A binder to this site on the Peptidase M15A C-terminal domain-containing protein had to meet two kinds of chemistry on one largely helical surface. Leucine, methionine and aromatic side chains offered nonpolar packing, but among them lay acids and lysines that are costly to bury without polar partners.

Target sequence: MNPEEIAYMYCDQHVIKILLEICQMMYTAWFYSGQTDYVESNAPYTVNGKRRGYRPSHKKHPTTLWISSSIDNYNFAGEIGMCLALEYKKRFGKVHACSKHILWLYENKPSHFELRESETAYYPTRDFKSGLTRIPACMPDKYKVHSIIESYKLYYTGEKESFARYTRV

Starting nanobody: EVQLVESGGGLVQPGGSLRLSCAASGFTISSFLMSWVRQAPGKGLEWVSYIMPLTGYTNYADSVKGRFTISRDNSKNTLYLQMNSLRAEDTASYYCARIVDFFTFEAVWGQGTLVTVSS

Predicted complex (target, then binder):
């Protein structure tokens, strides 16, 4: 499992968008845990300074449900977010606005991760020994295999000479 | 109470090796982003290396890649920095850090251990 390999696979335009989306999905995990008040009192301010934290979004998205279903999934998403924040700094020489949010979201955790809806969106079919479940695959079907990590490796290898942009999932 | 205590610094000749240790107490190091940071005399802070808590993925400053290795022993709650092929420009105080914000250098810090590389 390698969050930096995942972050490296994104083209420049998508590093910006995907970091924001991971941030939004992790805040939505706090909403699913019933802790919106804690977020609104303690999270970093948004760019416009009018609120703390981001409001829930992407509630039915498979990745949001996956993030919200266990602390290991949440933490893995946080590690992808941290790698994207570092990649953003490397590529653009700037600190992304979501960087402080990702750091806060990783340092602080929702109190629980029990979701009934996660059973209808996407379920792991692999044996995970660490309690980390399968991230939903977001790539053309020809690259999808048993392992999410191997699926992303095959996708990256197949596309490396024409590192493609891809839209938000 | 959260504490980080570094050790293993000292005087070494160019080309030599040192292993730094950071004993953590009051928290579990495998739950946090841990890093080594250095400050050369009269210079600012420089992130040397970090290790991701869940995956154990590591990364390094370009200036130390291939020469330094960050690692941890979770059973001893201890972070390590193996430093090989040392150069004069590696002379610095080395700090163990539990990262809060790596862009502003906000962290829980140790007291540091001095590494001097001189011929």
């Amino acid at each position: 499992m390698n969050p930096e390999e995942i972050a490296y696979m994104y083209c420049d335009q998508h590093v910006i968008k995907i970091l924001l989306e991971i941030c939004q999905m992790m805040y939505t995990a706090w909403f699913y845990s019933g802790q919106t008040d804690y977020v609104e009192s303690n999270a970093p301010y948004t760019v416009n300074g009018k609120r703390r934290g981001y409001r829930p979004s992407h509630k039915k998205h498979p990745t949001t449900l996956w993030i919200s279903s266990s602390i290991d999934n949440y933490n893995f998403a946080g590690e992808i977010g941290m790698c994207l924040a570092l990649e953003y700094k490397k590529r653009f020489g700037k600190v992304h606005a979501c960087s402080k949010h990702i750091l806060w979201l990783y340092e602080n955790k929702p109190s629980h991760f029990e979701l009934r809806e996660s059973e209808t969106a996407y379920y792991p079919t692999r044996d995970f020994k660490s309690g980390l479940t399968r991230i939903p695959a977001c790539m053309p079907d020809k690259y999808k295999v048993h392992s999410i990590i191997e699926s992303y490796k095959l996708y990256y290898t197949g596309e490396k000479e024409s590192f493609a942009r891809y839209t938000r999932v | 109470e959260v504490q980080l205590v570094e050790s293993g610094g000292g005087l070494v000749q160019p080309g030599g090796s040192l292993r730094l240790s950071c004993a953590a107490s009051g928290f579990t190091i495998s739950s946090f982003l841990m890093s080594w940071v250095r400050q050369a005399p009269g210079k600012g802070l420089e992130w040397v290396s970090y290790i991701m808590p869940l995956t154990g993925y590591t990364n390094y400053a370009d200036s130390v890649k291939g020469r330094f290795t960050i690692s941890r022993d979770n059973s001893k709650n201890t972070l390590y920095l193996q430093m090989n092929s040392l150069r004069a420009e590696d002379t610095a105080s080395y700090y163990c850090a539990r990262i809060v914000d790596f862009f502003t250098f906000e962290a829980v810090w140790g007291q540091g251990t001095l590494v001097t590389v001189s011929s």

Residues were numbered sequentially along each chain, not by an antibody scheme. All structures, and all gains or losses in binding, were computed rather than measured. Each round mutated the parent sequence, the best design up to that point.

Round 1 introduced V100T in CDR3, where the valine grazed target L103. The variant was predicted to bind worse than the parent sequence. It had no reliable pose, but a hydroxyl may have been poorly suited to a position beside a leucine.

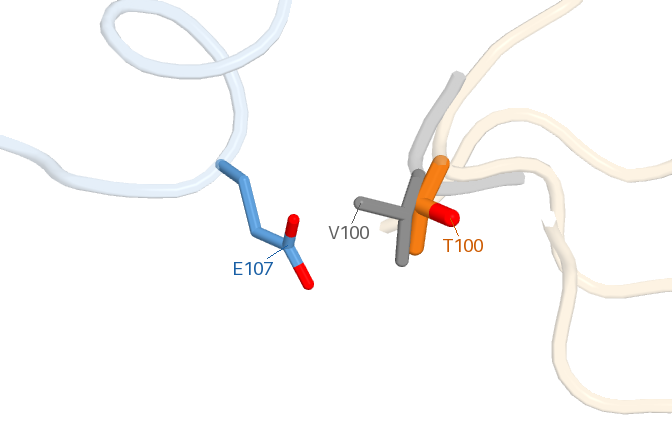
V100T near target E107, with the old side chain in gray, the new one in orange and the target in blue. Throughout, dashed lines are the polar contacts of just the one model drawn; some don't hold up in repeat predictions, and the text doesn't count them.

Round 2 combined L54I in CDR2 with F102I in CDR3. L54 lay against target N75 and F76 and hydrogen-bonded to E79 through its backbone, while F102 touched target L86. For predicted binding, the pair was detrimental. The new contacts could not be established. Both positions stayed nonpolar, suggesting that shape mattered at one or both.

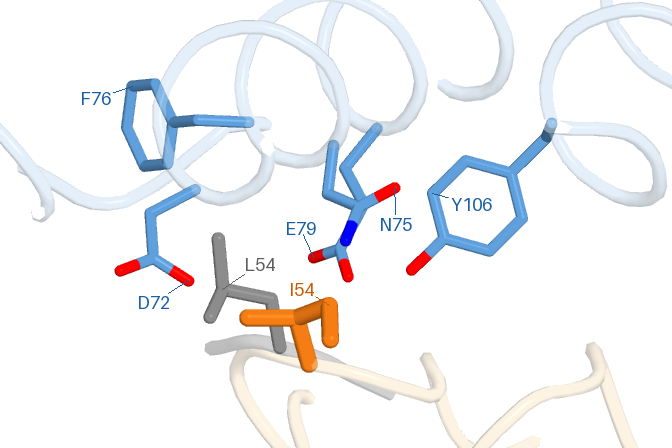
L54I beside target D72, N75, F76, E79 and Y106.

Round 3 paired S31G in CDR1 with F103L in CDR3. The serine brushed target Y106, and the phenylalanine rested on target A85, L86, K89, V95 and S99. The computed verdict was detrimental, and the variant could not be placed with confidence. Leucine may have covered that broad patch less well, although glycine could also have loosened CDR1.

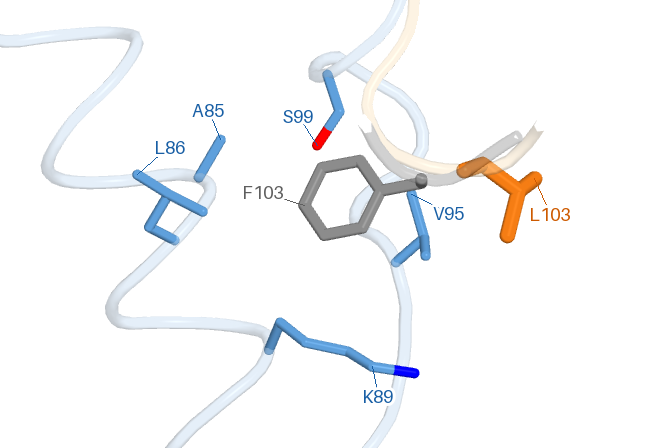
F103L, overlaid on the earlier pose, with target A85, L86, K89, V95 and S99.

Round 4 made F102L and F103L, replacing the neighboring CDR3 rings that met the target around L86. This variant looked like a worse binder than the parent sequence in the model. Its pose was uncertain. Losing flat aromatic surface was a plausible cause, but the two mutations could not be separated.

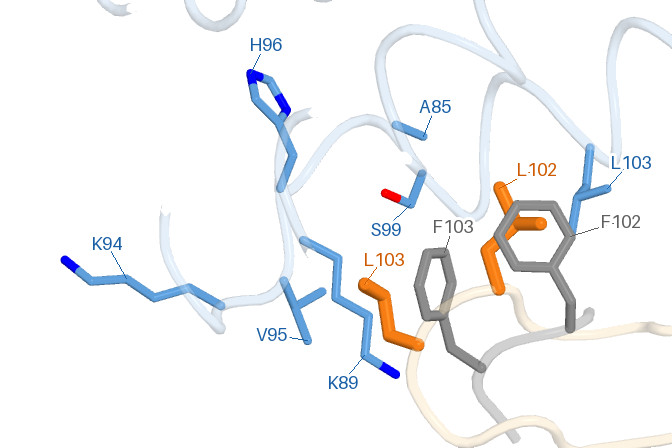
F102L and F103L with target A85, K89, V95, H96, S99 and L103.

Round 5 tested Y57R in CDR2, where the tyrosine leaned on target N2. For binding, the mutation was predicted to be detrimental. No dependable pose emerged, so the idea that a flexible cation packed less well than the ring remained an inference.

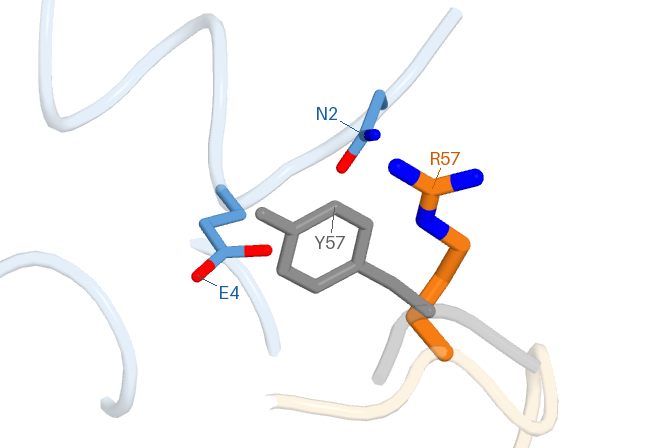
Y57R near target N2 and E4.

Round 6 combined S31D in CDR1 with M52F in CDR2. S31 was in slight contact with target Y106, and M52 lay on target E79 and M82. The computed verdict was beneficial, and both mutations entered the parent sequence. F52 packed against target E79 and C83, D31 found no stable partner, and binder P53 lost contact with E79. A rigid ring may have fitted the helix face better than methionine, though neither mutation was tested alone.

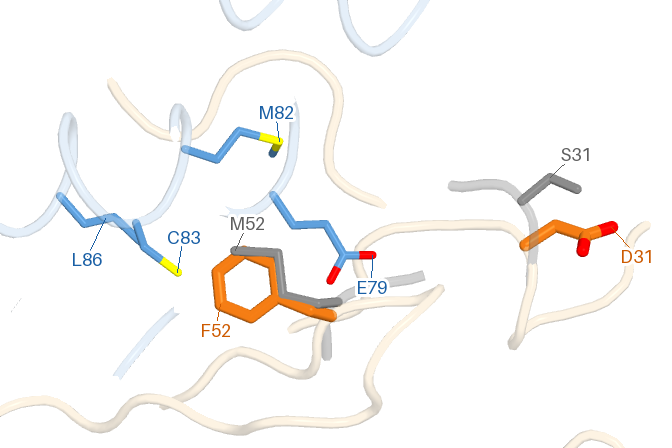
S31D and M52F, shown with target E79, M82, C83 and L86.

Round 7 joined T58N in CDR2 with F103L. T58 skimmed target E4, while F103 now covered target A85, K89, V95 and S99. The variant was predicted to bind far worse than the parent sequence and had no trustworthy pose. The result again fitted a need for the ring at binder position 103, without excluding a cost from T58N.

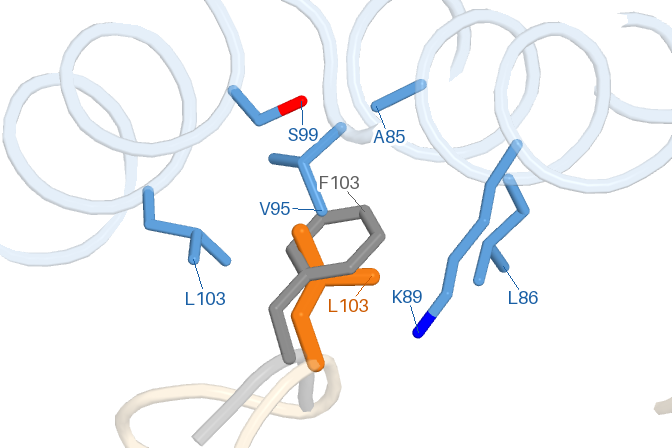
F103L with target A85, L86, K89, V95, S99 and L103.

Round 8 made L33G in CDR1, removing a side chain that only just reached target M82. For modelled binding, it was strongly detrimental, leaving the pose unresolved. So slight a contact did not explain the loss. In this parent sequence, the leucine may have supported the surrounding loops.

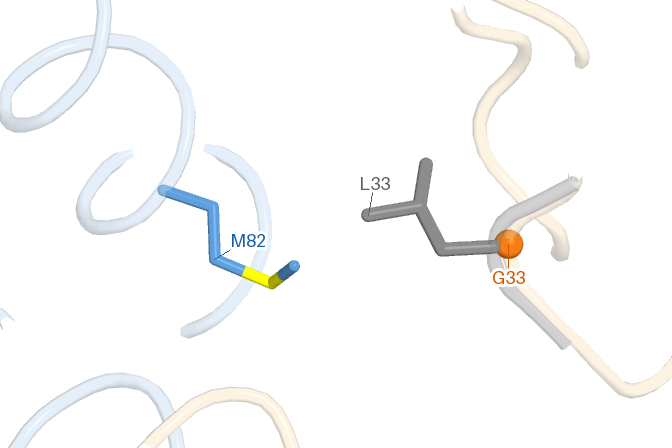
L33G, overlaid on the earlier pose, near target M82.

Round 9 introduced F105E and A107V at CDR3 positions with no persistent target contact. The computed verdict was strongly detrimental, and no credible pose was obtained. Contacts offered no explanation, although a new charge or added bulk could have altered the loop's conformation.

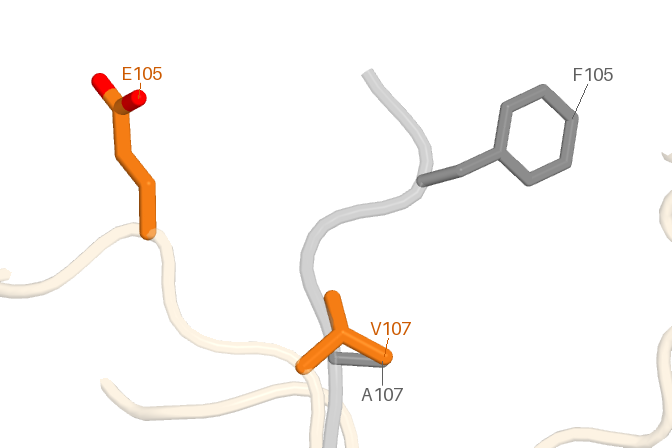
F105E and A107V overlaid on the earlier pose, with no target residue close enough to draw.

Round 10 combined I29F in CDR1 with F103D. I29 had no lasting target contact, whereas F103 lay across target A85, K89, V95 and S99. In the model, the variant looked like a far worse binder than the parent sequence. Its placement was uncertain. A small carboxylate was probably a poor match for this largely nonpolar patch, despite the nearby lysine, but the effect of I29F was not separated.

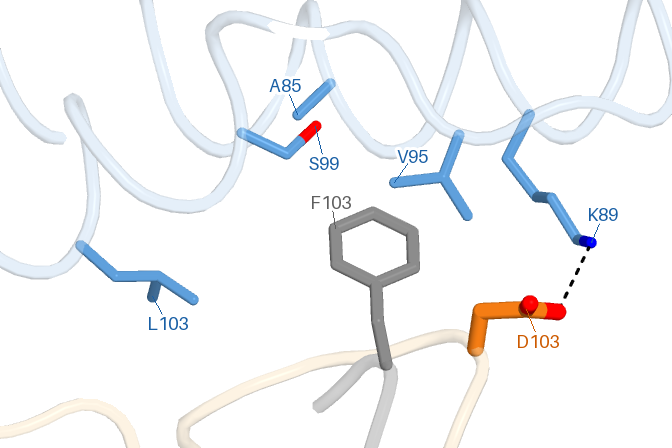
F103D with target A85, K89, V95, S99 and L103.

Round 11 paired F32Y with L33G in CDR1. F32 did not consistently touch the target, and L33 grazed target M82. For binding, the pair was predicted to be strongly detrimental, and the pose was again unreliable. Because L33G alone had fared similarly in the same parent sequence, little could be concluded about F32Y.

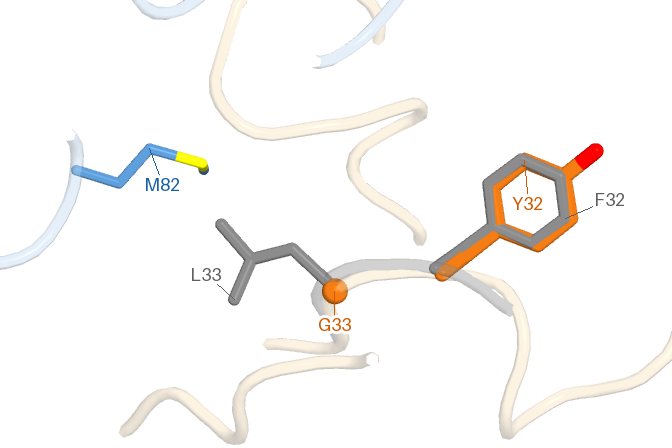
F32Y and L33G, overlaid on the earlier pose, near target M82.

Round 12 tested A107V by itself, at a CDR3 alanine without a stable target contact. The computed verdict was strongly detrimental, with no well-defined pose. The branched side chain may have crowded the base of the loop. This mutation alone could therefore have accounted for round 9, leaving the effect of F105E unknown.

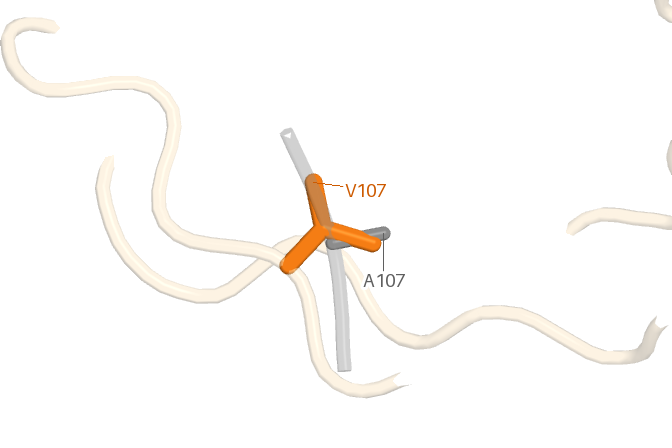
A107V overlaid on the earlier pose, with no target residue close enough to draw.

Round 13 combined I29F in CDR1 with E106S in CDR3, at positions that made no sustained target contact. The variant was predicted to bind better than the parent sequence, and both mutations were carried forward. Neither new side chain engaged the target. However, binder F32 now packed on target E107, and binder L33 lay against target Y106 and hydrogen-bonded to it through the backbone. A like-charge approach between binder K65 and target K90 also disappeared. The pair probably acted indirectly, by reseating the loops, and the credit could not be divided.

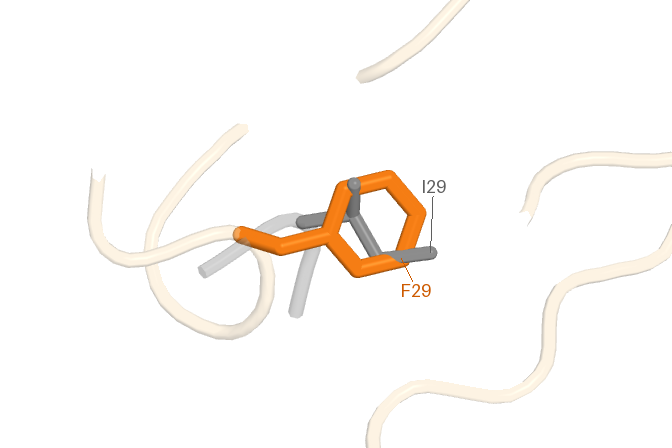
I29F, with the old binder overlaid on the new pose and no target residue close enough to draw.

Round 14 made L33G in this parent sequence, where the leucine had both side-chain and backbone contact with target Y106. For predicted binding, the mutation was beneficial, and it was retained. G33 kept the backbone hydrogen bond, and binder P53 and L54 gained packing on target E79. Binder L54, D101 and F102 lost their contacts with target L132, L103 and M82, respectively, and binder D31 approached the like charge of target D72. With CDR1 now held by its backbone, removing the leucine may have let CDR2 settle closer. The contrast with round 8 showed that the mutation's effect depended on its background.

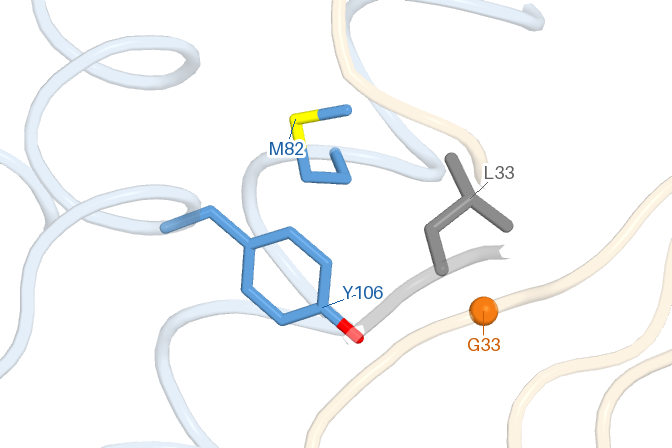
L33G beside target M82 and Y106.

Round 15 combined D31R in CDR1 with G56D in CDR2. D31 sat near target D72, hydrogen-bonded to N75 and made backbone hydrogen bonds with Y106 and K109, while G56 lightly touched target E79. The computed verdict was strongly detrimental, and the variant could not be reliably positioned. Arginine may have disrupted the hydrogen bonds and approached target K109 unfavorably, or the new aspartate may have been repelled by E79.

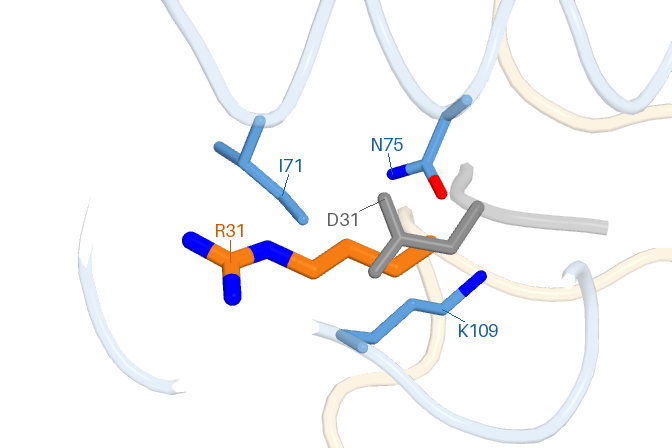
D31R with target I71, N75 and K109.

The best design was that of round 14, carrying I29F, S31D, L33G, M52F and E106S. It was predicted to bind far better than the starting nanobody, with moderate confidence in the modelled interface.

Final sequence: EVQLVESGGGLVQPGGSLRLSCAASGFTFSDFGMSWVRQAPGKGLEWVSYIFPLTGYTNYADSVKGRFTISRDNSKNTLYLQMNSLRAEDTASYYCARIVDFFTFSAVWGQGTLVTVSS

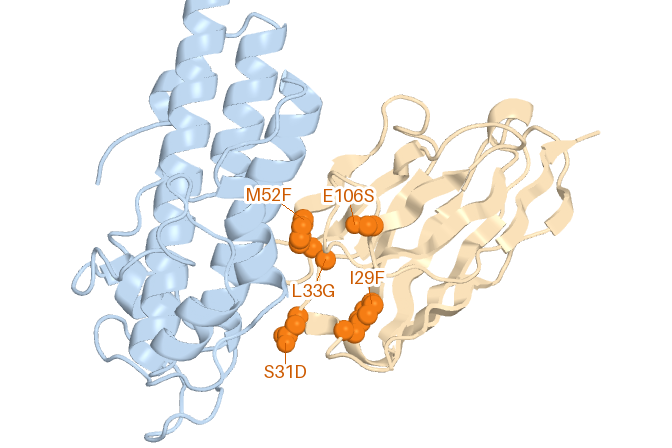
The final complex, with the target in pale blue, the binder in pale orange and the mutated side chains as orange spheres.

Overall, the predictions favored aromatic and aliphatic packing on the target's helices, flanked by hydrogen bonds. In CDR2, F52 covered target E79, M82, C83, L86 and Y106, with binder Y50 and Y57 on L86 and C83. Binder L54 lay against target N75 and F76, and its backbone joined the small polar T55 in hydrogen bonding to target E79. In CDR3, F103 spread over target A85, L86, K89 and L103, while the cationic R98 formed a salt bridge with target E107, against which binder V100 and F32 packed. In CDR1, the favored residues were a short hydrogen-bonding aspartate at 31 and glycine at 33, the latter only once I29F and E106S were present.

On the binder, the predictions disfavored threonine at 100, arginine at 57 and valine at 107, each tested alone. They also disfavored every variant that lost the ring at 102 or 103, and arginine at 31 together with an acid at 56, although those mutations were only ever assessed in pairs.